# Reading a nanobody interface with a yippee-like protein

The target is Protein yippee-like from Mesangiospermae, possibly just one domain of it: MLRCTMILFLKLFRHGRAFLFSHAMNITVGPKEDRHLMTGLHTVADVHCVDCREVLGWKYERAYEASQKYKEGKFILEKSKIVRDNW

The starting binder is a nanobody (VHH): QVQLVESGGGLVQAGGSLRLSCAASGSISIIDYMGWYRQAPGKERELVAAIDTGDGKTYYADSVKGRFTISRDNAKNTVYLQMNSLKPEDTAVYYCAAEREVRYKYYWGQGTQVTVSS

Here is the predicted structure of the unmutated complex.
Amino acid sequence: MLRCTMILFLKLFRHGRAFLFSHAMNITVGPKEDRHLMTGLHTVADVHCVDCREVLGWKYERAYEASQKYKEGKFILEKSKIVRDNW
Amino acid sequence: QVQLVESGGGLVQAGGSLRLSCAASGSISIIDYMGWYRQAPGKERELVAAIDTGDGKTYYADSVKGRFTISRDNAKNTVYLQMNSLKPEDTAVYYCAAEREVRYKYYWGQGTQVTVSS
Repeated sequence: MLRCTMILFLKLFRHGRAFLFSHAMNITVGPKEDRHLMTGLHTVADVHCVDCREVLGWKYERAYEASQKYKEGKFILEKSKIVRDNW
Repeated sequence: QVQLVESGGGLVQAGGSLRLSCAASGSISIIDYMGWYRQAPGKERELVAAIDTGDGKTYYADSVKGRFTISRDNAKNTVYLQMNSLKPEDTAVYYCAAEREVRYKYYWGQGTQVTVSS
């Protein structure tokens, strides 16, 4: 099993089964796609580990609902895909 | 996999109330949101209400705000939709839905018919 080397900066917002981060390093950002989430329309881009290329979550490029604008520019990563180090 | 089983639909007069239930089973720990969609004949399926399974925050379509209330019983893994002050335009098949957000994965119930007569 490959172990991704990620550097995550740290603002931890809990969001369901995932964490919301303001910054992420050692990732690649895929193409933008519009997705109809339960909380409304969002433009997102899948985020991959640069080492193992596994999808870790996504970057919120745009949120069309006012209540969701706090997500823009941030990264949501699944808890199972990250290892905590000096949060 | 996640299985969703709805109940509580039926025929009701305008101004009346119904309570829908959705029991979730299977791999429910992966679910970020649960909620209700509805689809009337010839229309696209639309969100009615949703609840965050982590912090319990709720979301409603404008057309149902103040009339419908979504709630969740964590112990039973069951989500409820209390529908008050029902109108004929609320007539639709109501689907329970669960979302694993970052995988963009939805799980759907079989649907339950709600018919509101004038």

The site spans target strands carrying His15, Arg35, Trp58 and Glu78, loops carrying Arg17 and Leu37 to Thr39, and helical residues including Tyr70 and Lys71. Numbering is sequential along each chain rather than by an antibody scheme, and every replacement is in the binder. All structures here are computer models, and all binding effects are predicted from them rather than measured.

## CDR1 and CDR3 around the Met38 loop

The starting design serves as the current lead. The first variant combines p.Asp32Ser and p.Tyr33Glu in CDR1, where Asp32 hydrogen-bonds to the target's Arg17 backbone and Tyr33 rests on its His15, Met38 and Thr39. The calculation strongly disfavors it, and no reliable binding arrangement emerges. A carboxylate may be a poor substitute for a ring beside methionine.

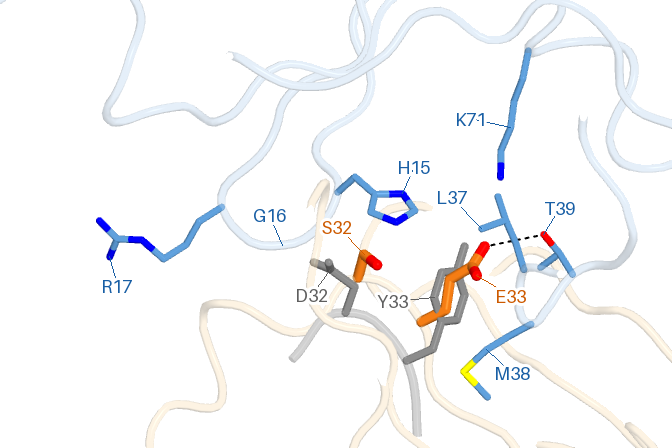
The p.Tyr33Glu and p.Asp32Ser replacements near target His15, Arg17 and Met38, with old side chains gray, new ones orange and target residues blue. In every panel, a dashed line is a polar contact in that particular model; only those that persist from model to model count as bonds in the text.

In CDR3, p.Val102Gly removes a side chain touching target Ile76 and Glu78, while p.Tyr104Phe alters a residue that lies against target Arg35 and Leu37 and hydrogen-bonds to the His36 backbone. This pair is heavily disfavored, and the model cannot place it with confidence. Lost packing and a looser loop are plausible causes.

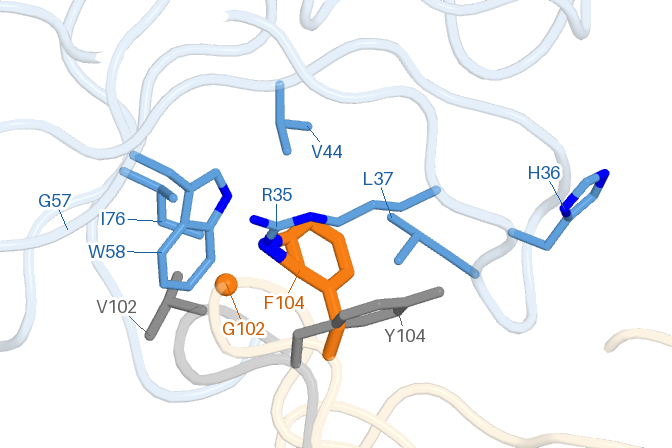
The p.Tyr104Phe and p.Val102Gly replacements with target Arg35, Leu37 and Ile76.

Next come p.Glu99Tyr and p.Tyr106Arg. Both original residues touch target Met38 and hydrogen-bond to its backbone; Glu99 also reaches Leu37, and Tyr106 the His36 backbone. The variant is strongly disfavored, with no dependable docking. Backbone bonds need precise geometry, which such different side chains probably cannot reproduce.

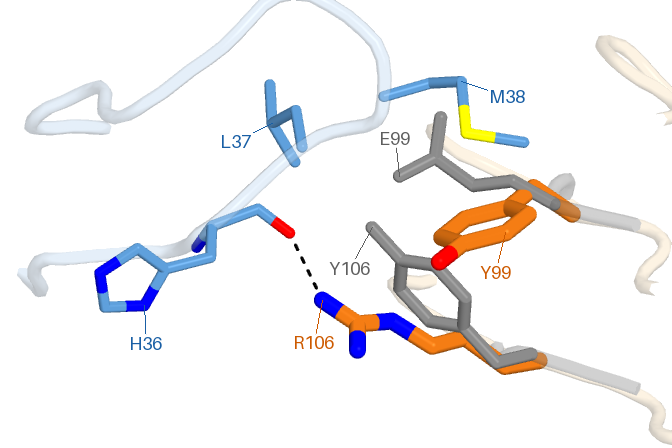
The p.Glu99Tyr and p.Tyr106Arg replacements beside target His36, Leu37 and Met38.

With p.Tyr33Asp, p.Tyr59Ser and p.Tyr104Met, three rings go at once, including Tyr59 of CDR2, which rests on target Thr39. The calculation ranks this far below the current lead and settles on no convincing complex. The combined loss of surface may be too great.

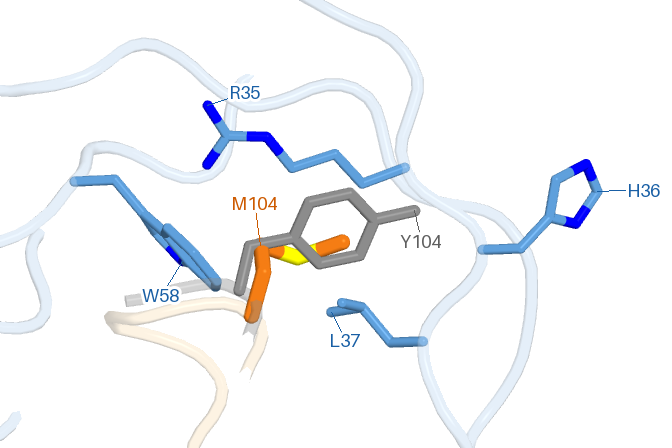
The p.Tyr104Met replacement near target Arg35, Leu37 and Trp58.

Another variant carries p.Asp52Trp, p.Glu101Gly and p.Tyr106Asn. Asp52 only grazes target His15, and Tyr106 holds the Met38 loop. Glu101 hydrogen-bonds to target His15 and Tyr60, touches Leu37 and Trp58, and pairs with Lys71. The result is sharply disfavored, again without a trustworthy placement. Removing the well-connected Glu101 is the obvious suspect, though it is not isolated.

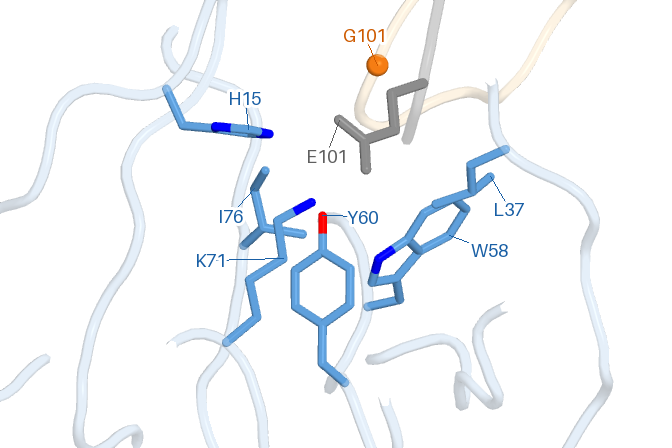
The p.Glu101Gly replacement, laid onto the earlier design's pose, among target His15, Tyr60 and Lys71.

## The His15 side and the strands beneath CDR3

Returning to CDR1, p.Asp32Ser is paired with p.Tyr33His, changing the residues that meet the target's Arg17 backbone and its His15, Met38 and Thr39. This variant is favored by the calculation and becomes the current lead. Ser32 has no steady contact, while His33 keeps Met38 and Thr39. Binder Glu101 shifts from target His15 and Leu37 toward Arg17 and Ala18. Since the first variant also had Ser32, histidine outperforms glutamate at 33, perhaps because it preserves a largely uncharged ring.

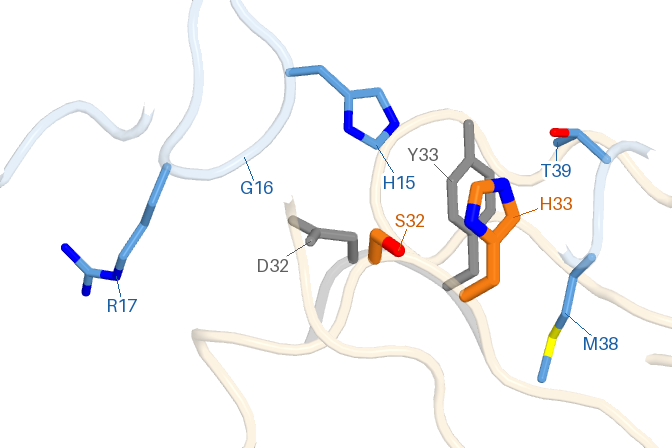
The p.Tyr33His and p.Asp32Ser replacements near target His15, Arg17, Met38 and Thr39.

On this background come p.Val102Gly, p.Tyr104Phe and p.Tyr106Phe. Val102 now touches target Gly57 and Ile76, and both tyrosines hydrogen-bond to the target's His36 backbone. The calculation disfavors the trio. Phe104 keeps target Arg35 and Phe106 lies on Leu37 and Met38, but both hydrogen bonds vanish and Gly102 hardly reaches the strands. Either loss could contribute.

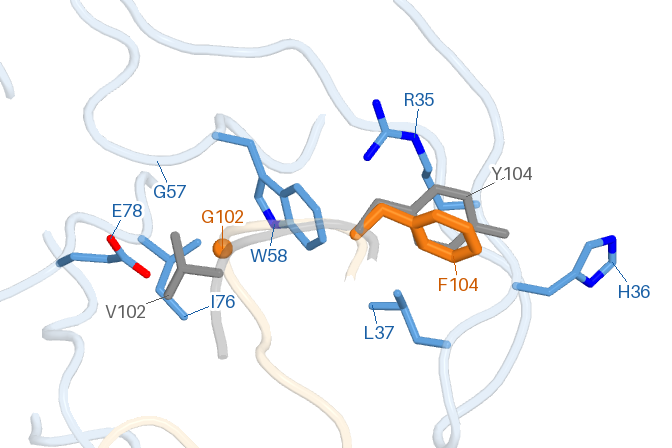
The p.Tyr104Phe and p.Val102Gly replacements with target Arg35, His36 and Ile76.

The pair p.Tyr59Leu and p.Tyr104Val puts aliphatic side chains where rings meet target Thr39 and the Arg35 to Leu37 stretch. It is strongly disfavored. No credible complex is obtained, so there are no contacts to explain why.

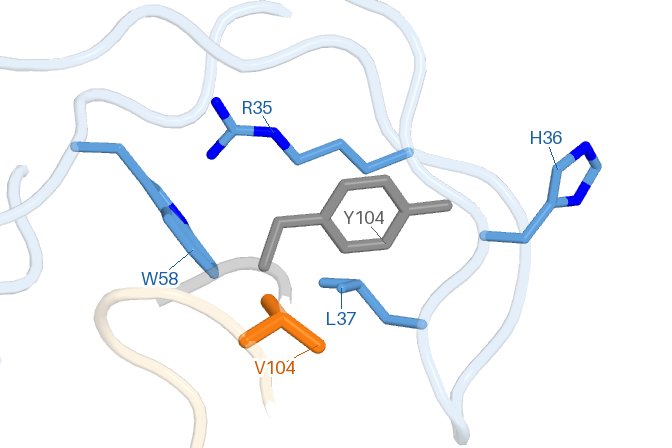
The p.Tyr104Val replacement beside target Arg35, Leu37 and Trp58.

Then p.His33Tyr, p.Arg100Glu and p.Val102Gly change the ring on target Met38 and Thr39, the salt bridge to target Glu78 and the valine on Ile76. The calculation disfavors this by a wide margin and leaves the binder's position uncertain. Glu100 may repel the Glu78 that arginine attracted.

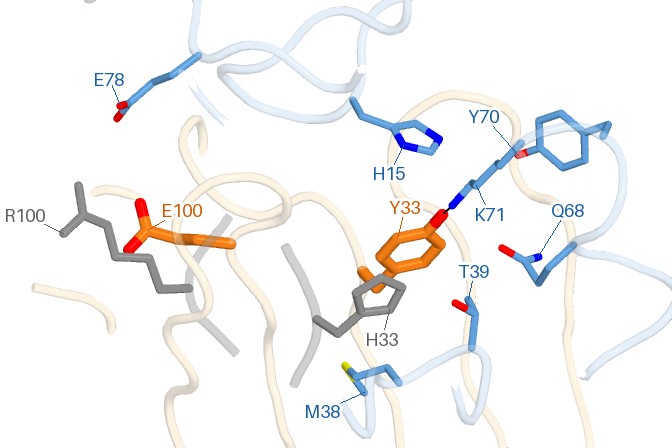
The p.His33Tyr and p.Arg100Glu replacements with target Met38, Thr39 and Glu78.

At the CDR3 tip, p.Glu101Asp shortens the residue bonded to the backbone of target Arg17 and Ala18, and p.Val102Phe enlarges the one on Gly57 and Ile76. This is heavily disfavored. Asp101 merely brushes target His15, Trp58, Tyr60 and Ile76, while Phe102 sits on Ala18 and Glu78. Aspartate probably lacks the reach, and the ring may also displace the loop.

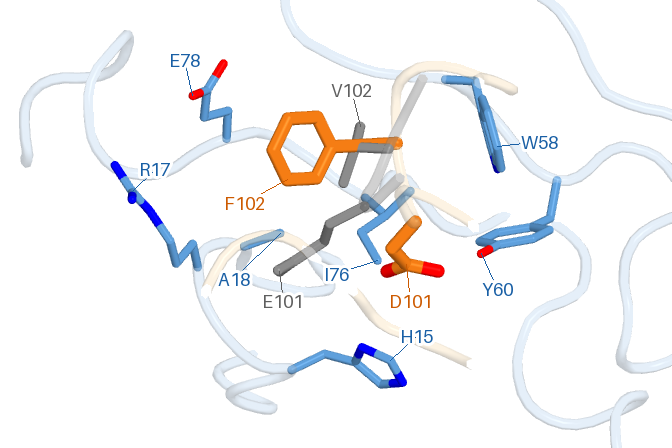
The p.Val102Phe and p.Glu101Asp replacements among target His15, Ala18, Tyr60 and Glu78.

Now p.His33Tyr and p.Val102Gly return, altering the contacts with target Met38, Thr39 and Ile76 while leaving Arg100 intact. The variant is disfavored, though less severely than with Glu100, which supports the repulsion idea. Tyr33 keeps its packing and adds a hydrogen bond to target Lys71, but Gly102 scarcely touches anything. The missing valine is the likelier cost.

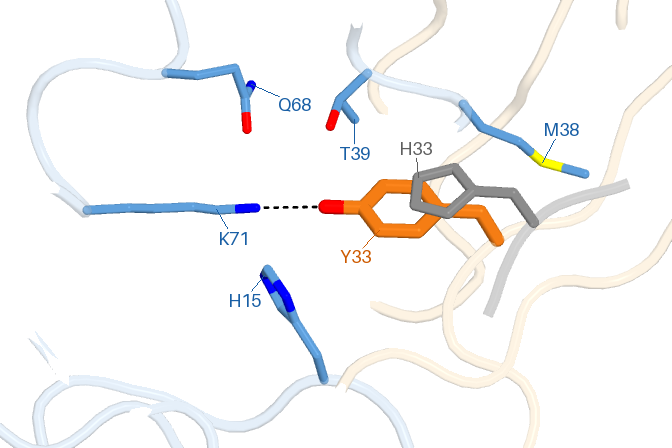
The p.His33Tyr replacement near target Met38, Thr39 and Lys71.

## The Arg17 edge, CDR2 and the Trp58 surface

Each CDR changes with p.Ser29Asp, p.Tyr59Leu and p.Arg100Trp, whose original residues meet target Arg17, Thr39 and Glu78, respectively. The calculation favors this variant, making it the current lead. Asp29 forms a salt bridge with Arg17, whereas Leu59 and Trp100 make only glancing contact. Binder Glu101 leaves Arg17 and regains its bond to target His15. The new charge pair is a plausible gain, though not isolated, and Arg100's salt bridge is evidently dispensable here.

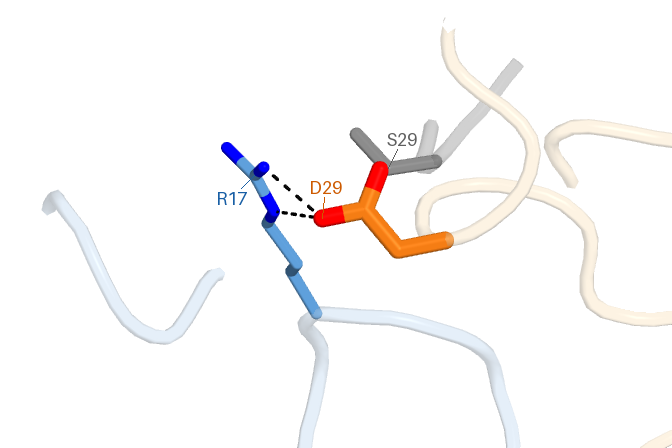
The p.Ser29Asp replacement beside target Arg17.

The next variant has p.Ile30Leu, p.Ser32Asp and p.Ala97Gly. Ile30 and Ala97 skim target Gly16 and Met38, and Ser32 now rests on target His15. It is disfavored by the calculation. Leu30 reaches Arg17, Asp32 stays on His15 and Gly97 remains marginal, but binder Tyr106 loses its hold on Met38. The cost may therefore be indirect.

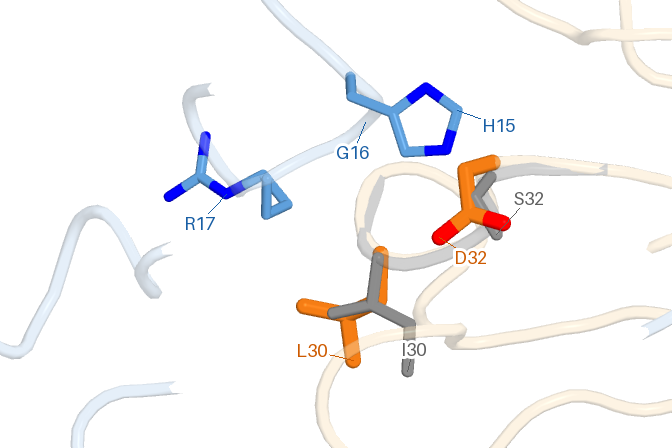
The p.Ser32Asp and p.Ile30Leu replacements near target His15, Gly16 and Arg17.

With p.Leu59Lys and p.Tyr104His, a leucine barely meeting target Met38 and Thr39 changes alongside a tyrosine spanning target Arg35, His36, Leu37 and Trp58. The calculation disfavors the combination. Lys59 gains a salt bridge to target Glu65 and a bond to the Thr39 backbone, but His104 retains only Arg35. Exposed polar contacts may not repay the lost hydrophobic packing.

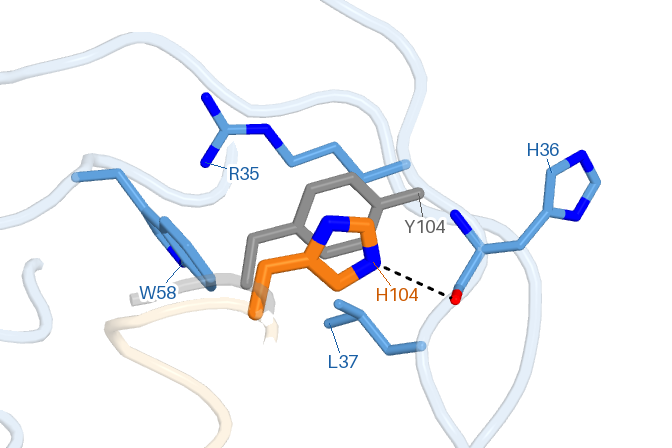
The p.Tyr104His replacement with target Arg35, Leu37 and Trp58.

Another set is p.Thr53Val, p.Val102Gly and p.Tyr106Phe. Thr53 has no steady partner, Val102 touches target Ala18, Ile76 and Glu78, and Tyr106 bonds to the target's His36 and Met38 backbone. This too is disfavored. Val53 stays unengaged, Gly102 makes little contact, and Phe106 packs on Leu37 and Met38 without hydrogen bonding. The recurring loss of valine packing probably contributes.

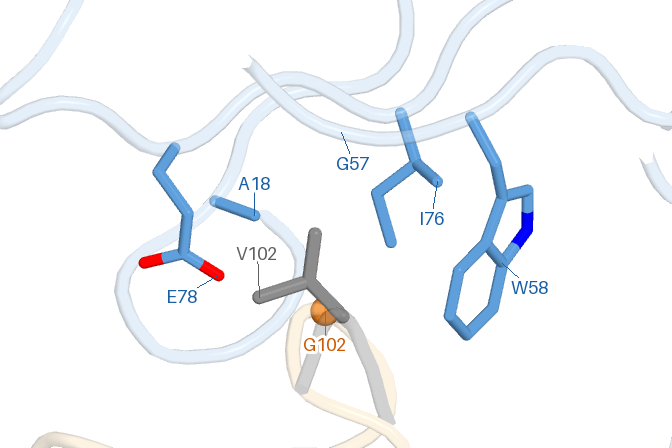
The p.Val102Gly replacement near target Ala18, Ile76 and Glu78.

Next, p.Asp52Gly removes a side chain grazing target His15, and p.Tyr104Val shrinks the residue spanning Arg35, His36, Leu37 and Trp58. The pair is favored by the calculation and becomes the current lead. Val104 touches only Trp58 and Gly52 has no steady contact, but binder Asp55 and Lys57 now engage target Tyr70. Glycine may let CDR2 settle against that helix. Val104 appeared earlier in a strongly disfavored variant, so its effect seems to depend on context.

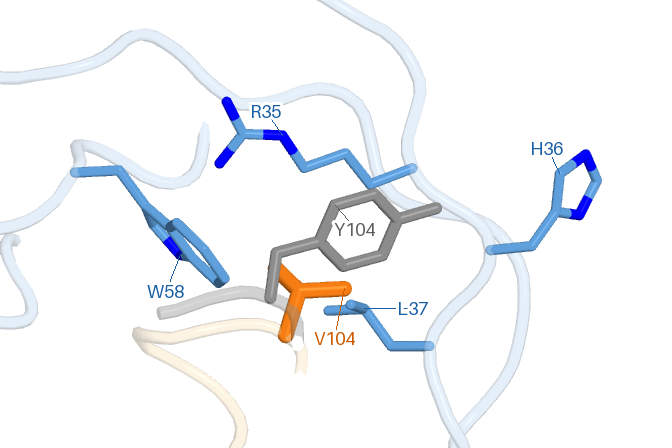
The p.Tyr104Val replacement beside target Arg35, Leu37 and Trp58.

Then come p.Ser32Asp, p.Leu59Tyr and p.Val104Arg, at positions touching target His15, Thr39 with Glu65, and Trp58, respectively. The calculation strongly disfavors them. Asp32 and Tyr59 keep the same partners. Arg104 pairs with target Asp46 but sits close to the positive Arg35, and binder Glu101 loses its salt bridge to Lys71. Repulsion and a disturbed CDR3 are likely contributors.

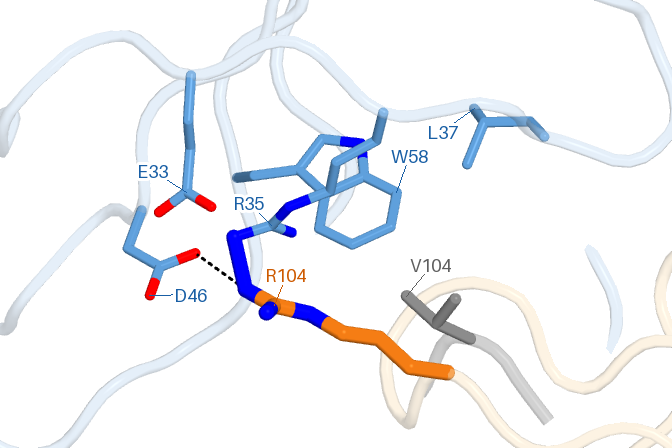
The p.Val104Arg replacement among target Arg35, Asp46 and Trp58.

## The interface as a whole

The best design carries p.Ser29Asp, p.Asp32Ser, p.Tyr33His, p.Asp52Gly, p.Tyr59Leu, p.Arg100Trp and p.Tyr104Val. It is strongly favored over the start, with a confidently predicted interface.

Its sequence is: QVQLVESGGGLVQAGGSLRLSCAASGSIDIISHMGWYRQAPGKERELVAAIGTGDGKTLYADSVKGRFTISRDNAKNTVYLQMNSLKPEDTAVYYCAAEWEVRVKYYWGQGTQVTVSS

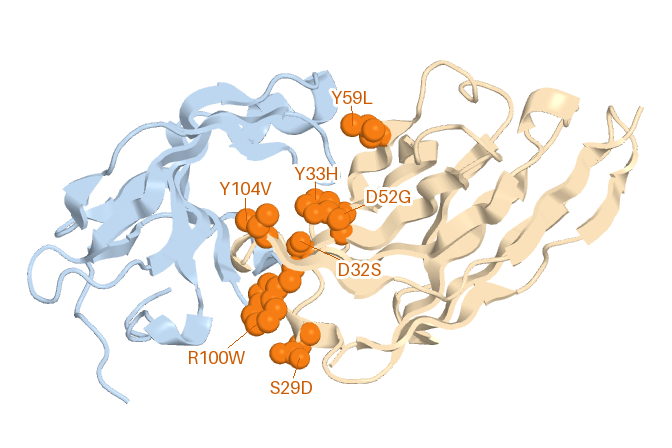
The whole final complex, with the target pale blue, the binder pale orange and side chains that differ from the start as orange spheres.

The predictions favor a CDR3 anchored by a full-length glutamate at 101, reaching target His15, Tyr60 and Lys71. Beside it they favor compact hydrophobic side chains, Val102 on target Ile76 and Val104 on Trp58, with Arg103 pairing with target Glu78. Target Met38 is surrounded by binder Tyr37, Leu47, Ala50 and Glu99, the last also bonding to its backbone.

At the edges, the preferred pattern is an acid at 29 for target Arg17, serine at 32, histidine at 33 and leucine at 59. Glycine at 52 accompanies the contacts of binder Asp55 and Lys57 with target Tyr70.

The predictions argue against acids at 33 or 100, shortening Glu101, glycine at 102 and arginine at 104. Every variant replacing Tyr106 is also disfavored, although it is not among the final design's main contacts. Because replacements always come in groups, these preferences are best read as patterns that depend on the surrounding sequence.